# Nanobody design against methionine aminopeptidase

The starting design is a 121-residue nanobody that meets its target, methionine aminopeptidase from Saccharolobus solfataricus, with all three CDR loops.

Target sequence: MTEDELNKLLLAGKIAAKARDEVSLDVKASAKVLDICEEVESIIIENKAFPSFPCNISINSEAAHYSPTINDEKRIPEGAVVKLDLGAHIDGFISDTAITISLDSRYQRLLDASKTALEAAITNFKAGLSIGEIGRVIEKVIRAQGYKPIRNLGGHLIRRYELHAGVFIPNVYERGLGVIQSDSVYAIEPFATDGGGEVVEGKSITIYSLKNPNIKGLSSRENELIDFIYTRFNYLPFSERWLKEFSTNVDELRNNIKNLVKKGALRGYPILIEIKKGVVSQFEHTVIVKGDSIIVSTKSL

Starting nanobody: QVQLVESGGGVVQPGRSLRLSCAASGFTFSYYDMGWYRQAPGKQRELVASISSSGGSTNYADSVKGRFTISRDNSKNTMYLQMNSLKPEDTAVYYCAAGRYYEWGLSYDVWGQGTQVTVSS

Backbone model:
Amino acid sequence: MTEDELNKLLLAGKIAAKARDEVSLDVKASAKVLDICEEVESIIIENKAFPSFPCNISINSEAAHYSPTINDEKRIPEGAVVKLDLGAHIDGFISDTAITISLDSRYQRLLDASKTALEAAITNFKAGLSIGEIGRVIEKVIRAQGYKPIRNLGGHLIRRYELHAGVFIPNVYERGLGVIQSDSVYAIEPFATDGGGEVVEGKSITIYSLKNPNIKGLSSRENELIDFIYTRFNYLPFSERWLKEFSTNVDELRNNIKNLVKKGALRGYPILIEIKKGVVSQFEHTVIVKGDSIIVSTKSL
Amino acid sequence: QVQLVESGGGVVQPGRSLRLSCAASGFTFSYYDMGWYRQAPGKQRELVASISSSGGSTNYADSVKGRFTISRDNSKNTMYLQMNSLKPEDTAVYYCAAGRYYEWGLSYDVWGQGTQVTVSS
């Protein structure tokens, strides 16, 4: 990892932390989810970075993978527990961070469970440590508060233009995941719930990424859309909201995306929902491992 | 070591049934979502069916819905695929896979070697 690469990671982290901390103050009952996520994305762009993925805003039993659609009218309910998940990149050097806001004081212990688990995981995070031991730390903290960690969802290794680079950071103890590597970037994201501790896919798909740009049998318009996606986003996730410059006809755009997913050119990311509809809390930081030290790039200023 | 081993493949006539098994070892099976994939010659590997880590949720490809049933027994570290009313189009190598969600998608980290299923008259 060069000094230039480290500086881009640190700056992307500061920008994401700024957006997270400023916009979290606007998460209130009756606020439109579209307005919240556009504000996040605008702060990132105004600070000379790009969103590394569409702003996620997940409510109550929704754990992850909802981003507002074009003209989305969804509003935050009274008493909601809201996960705001966002990231920034500079030249493909990625930050990834999330915060949970509860509009219902009865959920404060649930929030504390995932927040304290993140703090404990970071305190123990070092090169050479078994990755499964991070899961043990997270699991112990969450269970001690009377909640369950989500066992089939977790953190990940990050590389340039790769949000998921193949290494899983669990929320529960697990053997056989290898060790934390020096000169590496990880997202650590404990999920706590009062439900069953497992996510399943819902039906809504609002987030996509390029999977295979070389699929045969595509129309000229479909190939143009693939080229647009690659030029703007590379293989990073994107929202239909970011494709308005390509097409102003929303129904046509949605049909093109749907066909490209069906044909295997794009991947869709269905919403993830707690299996028993329990409420979910998430806190997330990006951590850089450099030599014998770690740096939390998304730490509040 | 971490391993998935498929069994139960073979050659059958159209309309008949097969039951595939996937034995897991070297990891905590009950933490993983599981899937069956298949790959026909010259085609992309495709998801056939998936099952959540507890067994409480299942999904099927449209082409097999109503004919195939995925299940798991976490006490035996084994996943199954009951394949009924088999058609020539079901001919493929069938793979089991184990995965979990990163923030950005289900990732199958463990794959079996595959078992051949051939449906021909």

Numbering runs sequentially along each chain, without an antibody scheme. CDR1 lies against target R151, N152 and E174, and CDR2 hydrogen-bonds to target R151 and E198. In CDR3, R100 pairs with target E174, Y101 bonds to the backbone of target N152, and W104 sits among target residues including F53, H65, I207 and Y269.

Every structure and binding outcome here is computed rather than measured. Each round mutates the reference, the best binder so far.

1. Does Y101→W/V110→Y reduce predicted affinity? In CDR3, Y101 hydrogen-bonds to target E201, while V110 has no regular partner. No, modelled affinity seems steady, and the reference stays. W101 loses that bond but keeps the packing and adds a backbone bond to target G154, which may compensate. Y110 only grazes target L177.

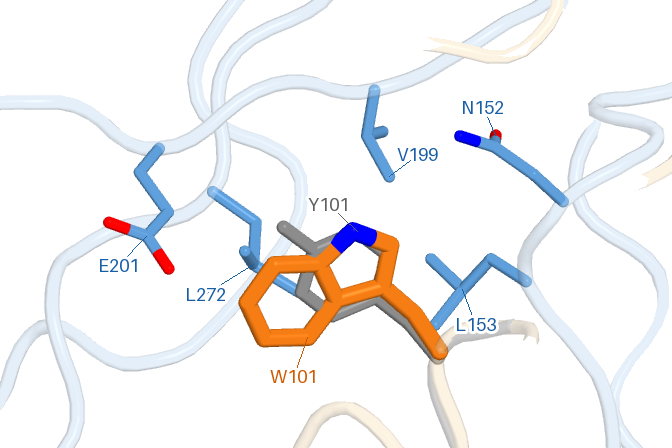
Y101→W near target N152, L153 and E201, with the old side chain gray, the new one orange and target residues blue. In every panel, a dashed line is a polar contact in that particular model; the text counts only contacts that most of the models share.

2. How does V110→H alone, at a position without lasting target contact, stack up against the reference? It is predicted to be slightly ahead and becomes the reference. H110 finds no partner either. Binder D33 no longer sits close to the like-charged target E198, but the contacts offer no direct explanation.

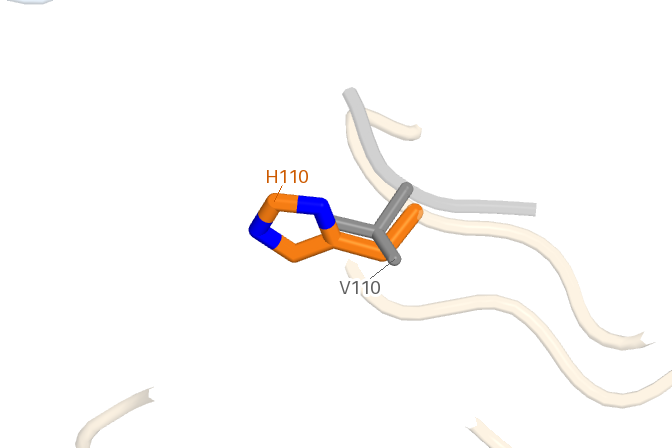
V110→H, with no target residue close enough to be drawn.

3. Is binding worse or better with S53→A/E103→W? In CDR2, S53 hydrogen-bonds to target R151 and E198. In CDR3, E103 bonds through its backbone to target H65 and lies near the target's acidic cluster of D85, D96, E189 and E284. Predicted binding is far worse, and both mutations are dropped. No reliable pose emerges, so the new contacts are unknown. Tryptophan may be too bulky here, though losing the serine hydroxyl could also matter.

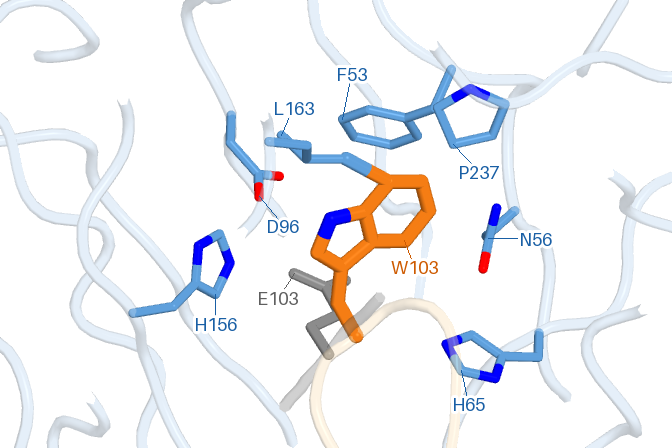
E103→W with target F53, H65, D96 and H156.

4. Weaker or stronger: the binder with S50→R/H110→Y? Neither S50, in CDR2, nor H110 consistently touches the target. It is predicted to be stronger, and both mutations carry forward. R50 forms a salt bridge with target E201, while Y110 brushes target L177. The new charge pair is a plausible cause, although it is not tested alone.

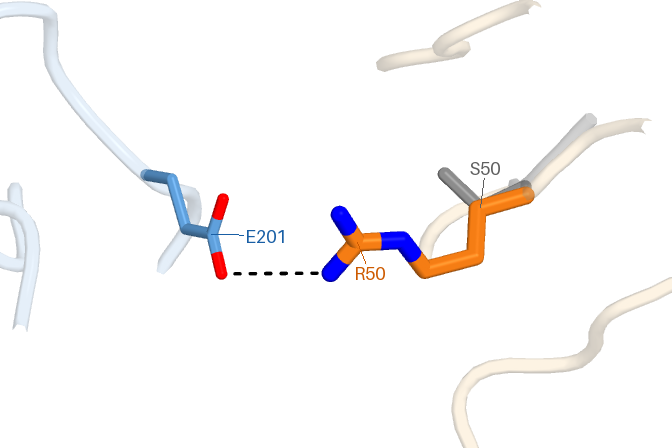
S50→R beside target E201.

5. Where does S53→G/E103→G/W104→F stand relative to the reference? S53 bonds to target R151 and E198, E103 faces the acidic cluster, and W104 occupies a largely hydrophobic pocket. The variant is far ahead in predicted binding and becomes the reference. Both glycines keep their backbone bonds, while F104 retains the pocket and adds backbone bonds to target H65 and H164. Removing a repelled carboxylate may let the loop settle, but the three contributions cannot be separated.

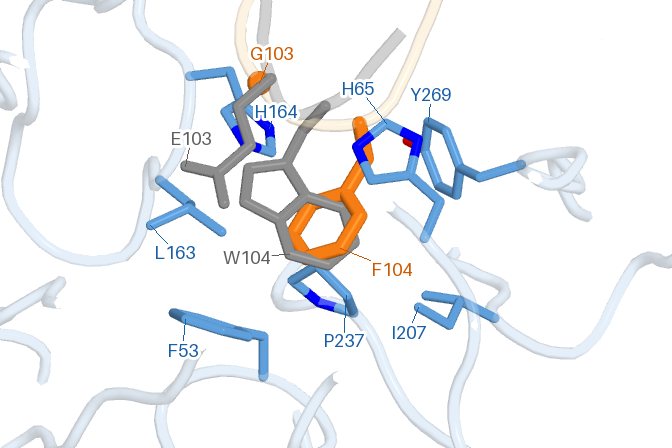
W104→F and E103→G with target F53, H65, H164 and Y269.

6. How does D33→N/R50→S/G103→K alter the interaction? D33, in CDR1, bonds to target N152, R50 pairs with target E201, and the G103 backbone bonds to target H65. The modelled interaction is diminished, so the reference stays. N33 keeps its bond, S50 loses the salt bridge, and K103 pairs with all four clustered acids. The lost bridge, or the cost of burying a long charged side chain, may outweigh those pairings.

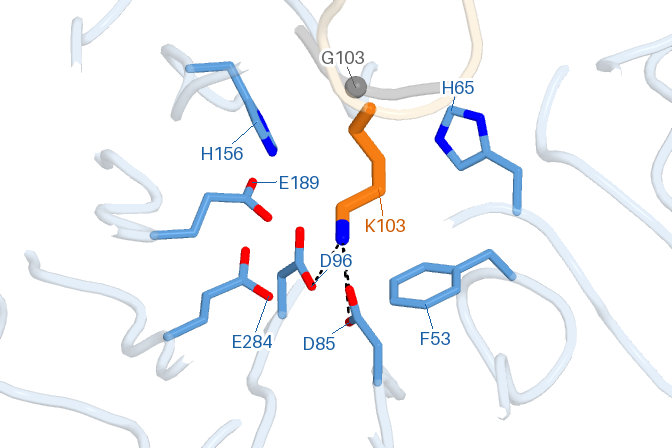
G103→K with target D85, D96, E189 and E284.

7. Does Y102→H reduce affinity? In CDR3, Y102 rests against target H156, G166, V167 and F168. No, predicted affinity seems steady, and the mutation is not kept. H102 still touches target F168 and hydrogen-bonds to target H164, while binder G103 and L106 gain backbone bonds. These gains may offset the smaller ring's reduced packing.

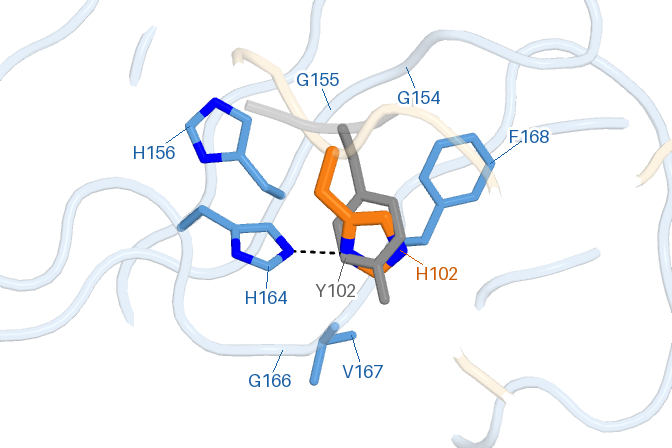
Y102→H with target H156, H164, G166 and F168.

8. How does R50→S/G103→K/S107→T compare with the reference? R50 bridges to target E201, G103 bonds to target H65, and S107, in CDR3, has no stable contact. It falls behind in predicted binding and is set aside. K103 again pairs with the acids, S50 loses the bridge, and T107 touches target H164. The setback recurs with D33 intact, pointing to the shared R50→S/G103→K pair without distinguishing its members.

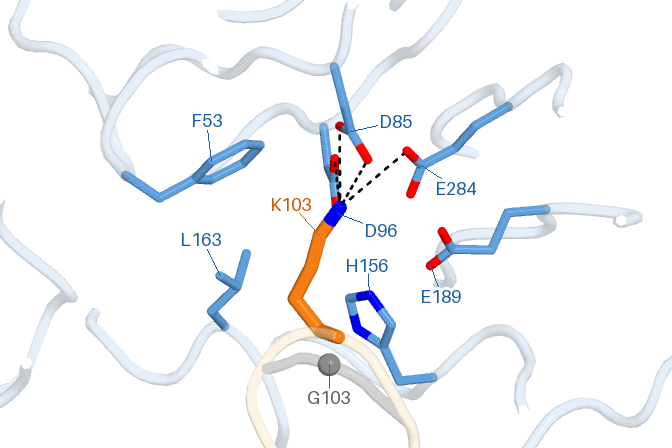
G103→K with target F53, D85, D96, H156, E189 and E284.

9. Is binding worse or better with S57→Y/Y102→H? S57, in CDR2, leans on target V200, and Y102 covers target G166 to F168. Neither: predicted binding is about the same, and the reference holds. Y57 still meets only target V200, and H102 again reaches target H164. The larger side chain at 57 apparently finds little more to grip.

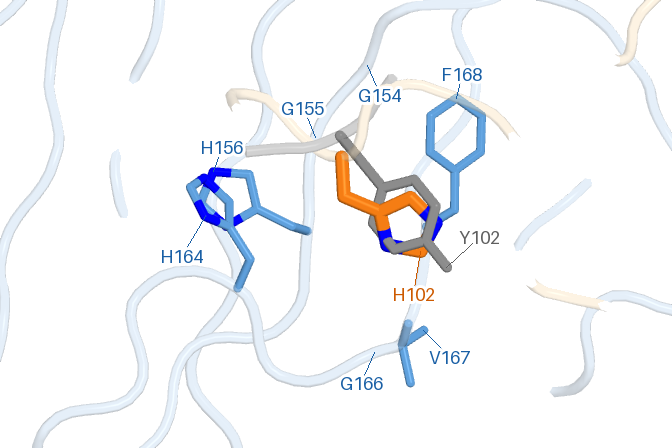
Y102→H with target H164, G166, V167 and F168.

10. Weaker or stronger: the binder with S107→F, which replaces a serine that has no regular partner? Neither, by prediction, so the reference is unchanged. F107 lies against target H164, while hydrogen bonds from CDR2 to target E198 rearrange. The added ring contact seems insufficient by itself.

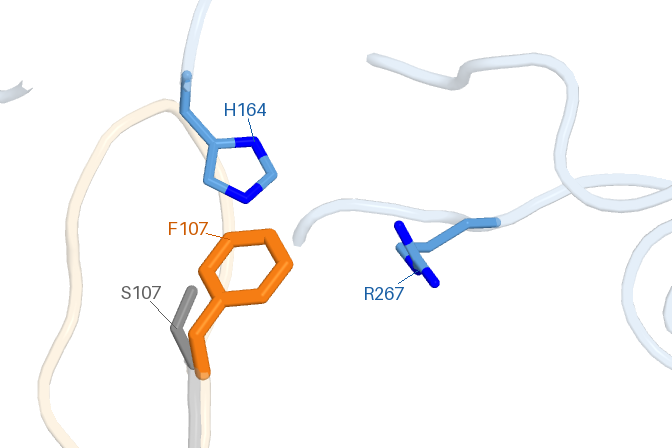
S107→F near target H164 and R267.

11. Where does Y102→H/F104→M/S107→F stand against the reference? Y102 lies along target G166 to F168, F104 fills the hydrophobic pocket, and S107 is unengaged. It is slightly ahead in predicted binding, and all three mutations are kept. M104 preserves most pocket contacts, H102 and F107 engage target H164, and binder G103 and L106 add backbone bonds to target G154 and R267, respectively. Since Y102→H and S107→F are each neutral alone, the gain may reflect methionine's flexibility or the combination.

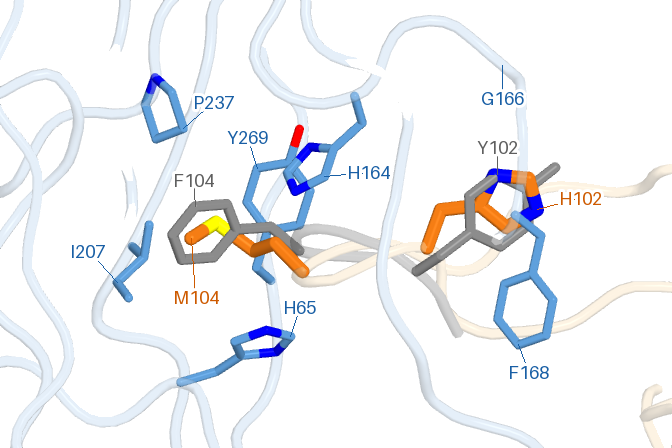
F104→M and Y102→H with target H65, H164, F168 and Y269.

12. How does H102→V/G103→H/L106→Q alter the interaction? These CDR3 residues make backbone bonds: H102 to target H164, G103 to target H65 and G154, and L106 to target R267. The predicted interaction is diminished, and the variant is dropped. All those bonds disappear, although H103 gains a hydrogen bond to target D96. A side chain at 103 may displace the loop, but the other mutations could share responsibility.

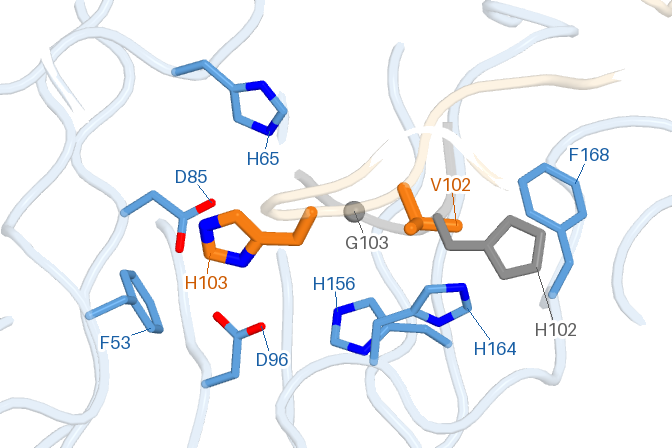
G103→H and H102→V with target F53, D96, H156, H164 and F168.

13. Does F107→Y/Y108→W/Y110→H reduce affinity? Late in CDR3, F107 touches target H164, Y108 lacks a lasting contact, and Y110 skims target G176 and L177. No, computed affinity seems steady, and the reference stays. Y107 keeps the same contact, while W108 and H110 have no consistent partner, suggesting that this stretch is peripheral.

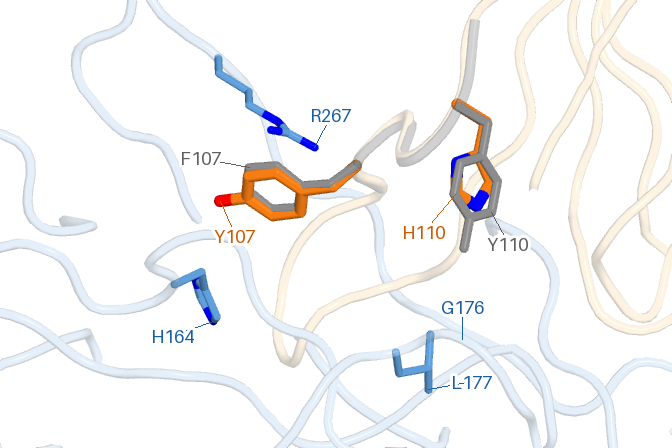
F107→Y and Y110→H with target H164, G176, L177 and R267.

14. How does S57→Y/G105→D/Y108→W stack up against the reference? S57 touches target V200, Y108 is unengaged, and G105, in CDR3, grazes target H65, R267 and Y269. It is roughly level in predicted binding and is not adopted. Y57 and W108 find no new partners. D105 forms a salt bridge with target R267, but binder L106 loses its bond to that arginine, perhaps an even trade.

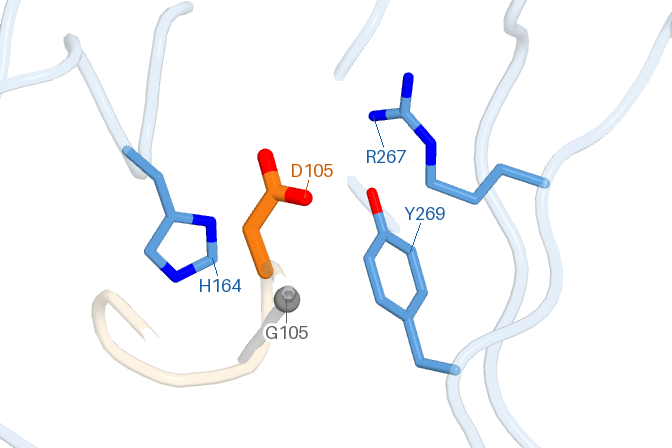
G105→D with target H164, R267 and Y269.

15. Is binding worse or better with Y32→N/G105→I? Y32, in CDR1, hydrogen-bonds to and rests on target E174, whereas G105 makes only glancing contacts. Predicted binding is worse, so the reference stands. N32 hardly reaches target E174. I105 presses against target H164, R267 and Y269, and binder L106 again loses its bond. That loss is tolerated in round 14, so the missing tyrosine may matter, though isoleucine also offers no compensating salt bridge.

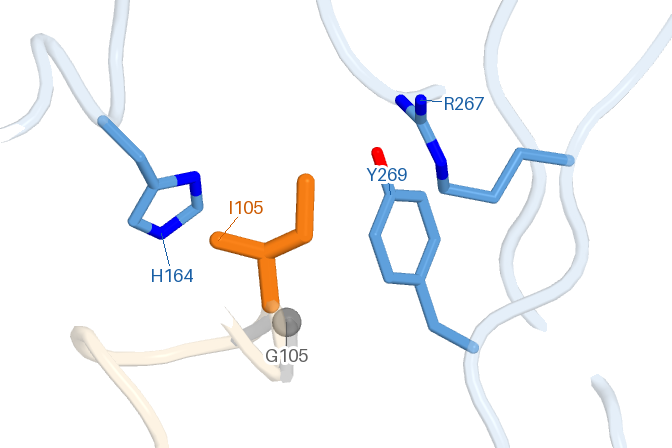
G105→I with target H164, R267 and Y269.

The best design overall comes from round 11 and carries S50→R/S53→G/Y102→H/E103→G/W104→M/S107→F/V110→Y. It is predicted to bind far better than the start, with a confidently modelled interface.

Final nanobody: QVQLVESGGGVVQPGRSLRLSCAASGFTFSYYDMGWYRQAPGKQRELVARISGSGGSTNYADSVKGRFTISRDNSKNTMYLQMNSLKPEDTAVYYCAAGRYHGMGLFYDYWGQGTQVTVSS

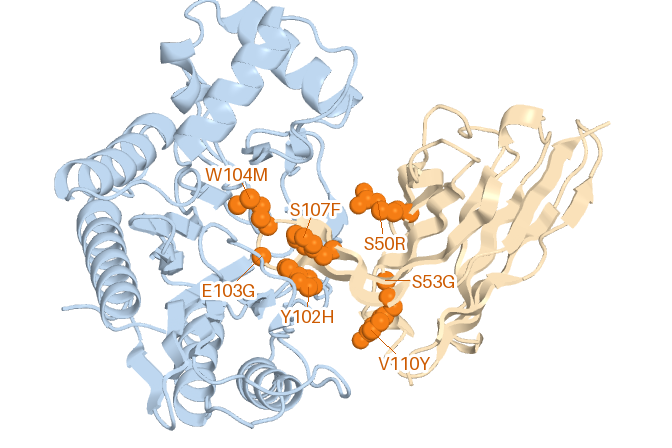
The final complex, with the target pale blue, the binder pale orange and side chains that differ from the start as orange spheres.

The predictions favor an interface centered on binder residues 100 to 104. R100 pairs with target E174, an aromatic residue at 101 packs beside target N152 and L153, and tyrosine or histidine at 102 covers target F168. Glycine appears best at 103, where its backbone bonds without placing a side chain among the acids. Position 104 suits a hydrophobic residue, with methionine or phenylalanine in the leading designs.

Around this core, the favored designs keep binder Y32 against target E174 and binder R50 against target E201, while binder positions 57, 107, 108 and 110 seem tolerant. The predictions argue against acidic or bulky residues at 103, even a charge-matched lysine, and against giving up R50, Y32 or the CDR3 backbone bonds, although these cautions all rest on mutations made in combination.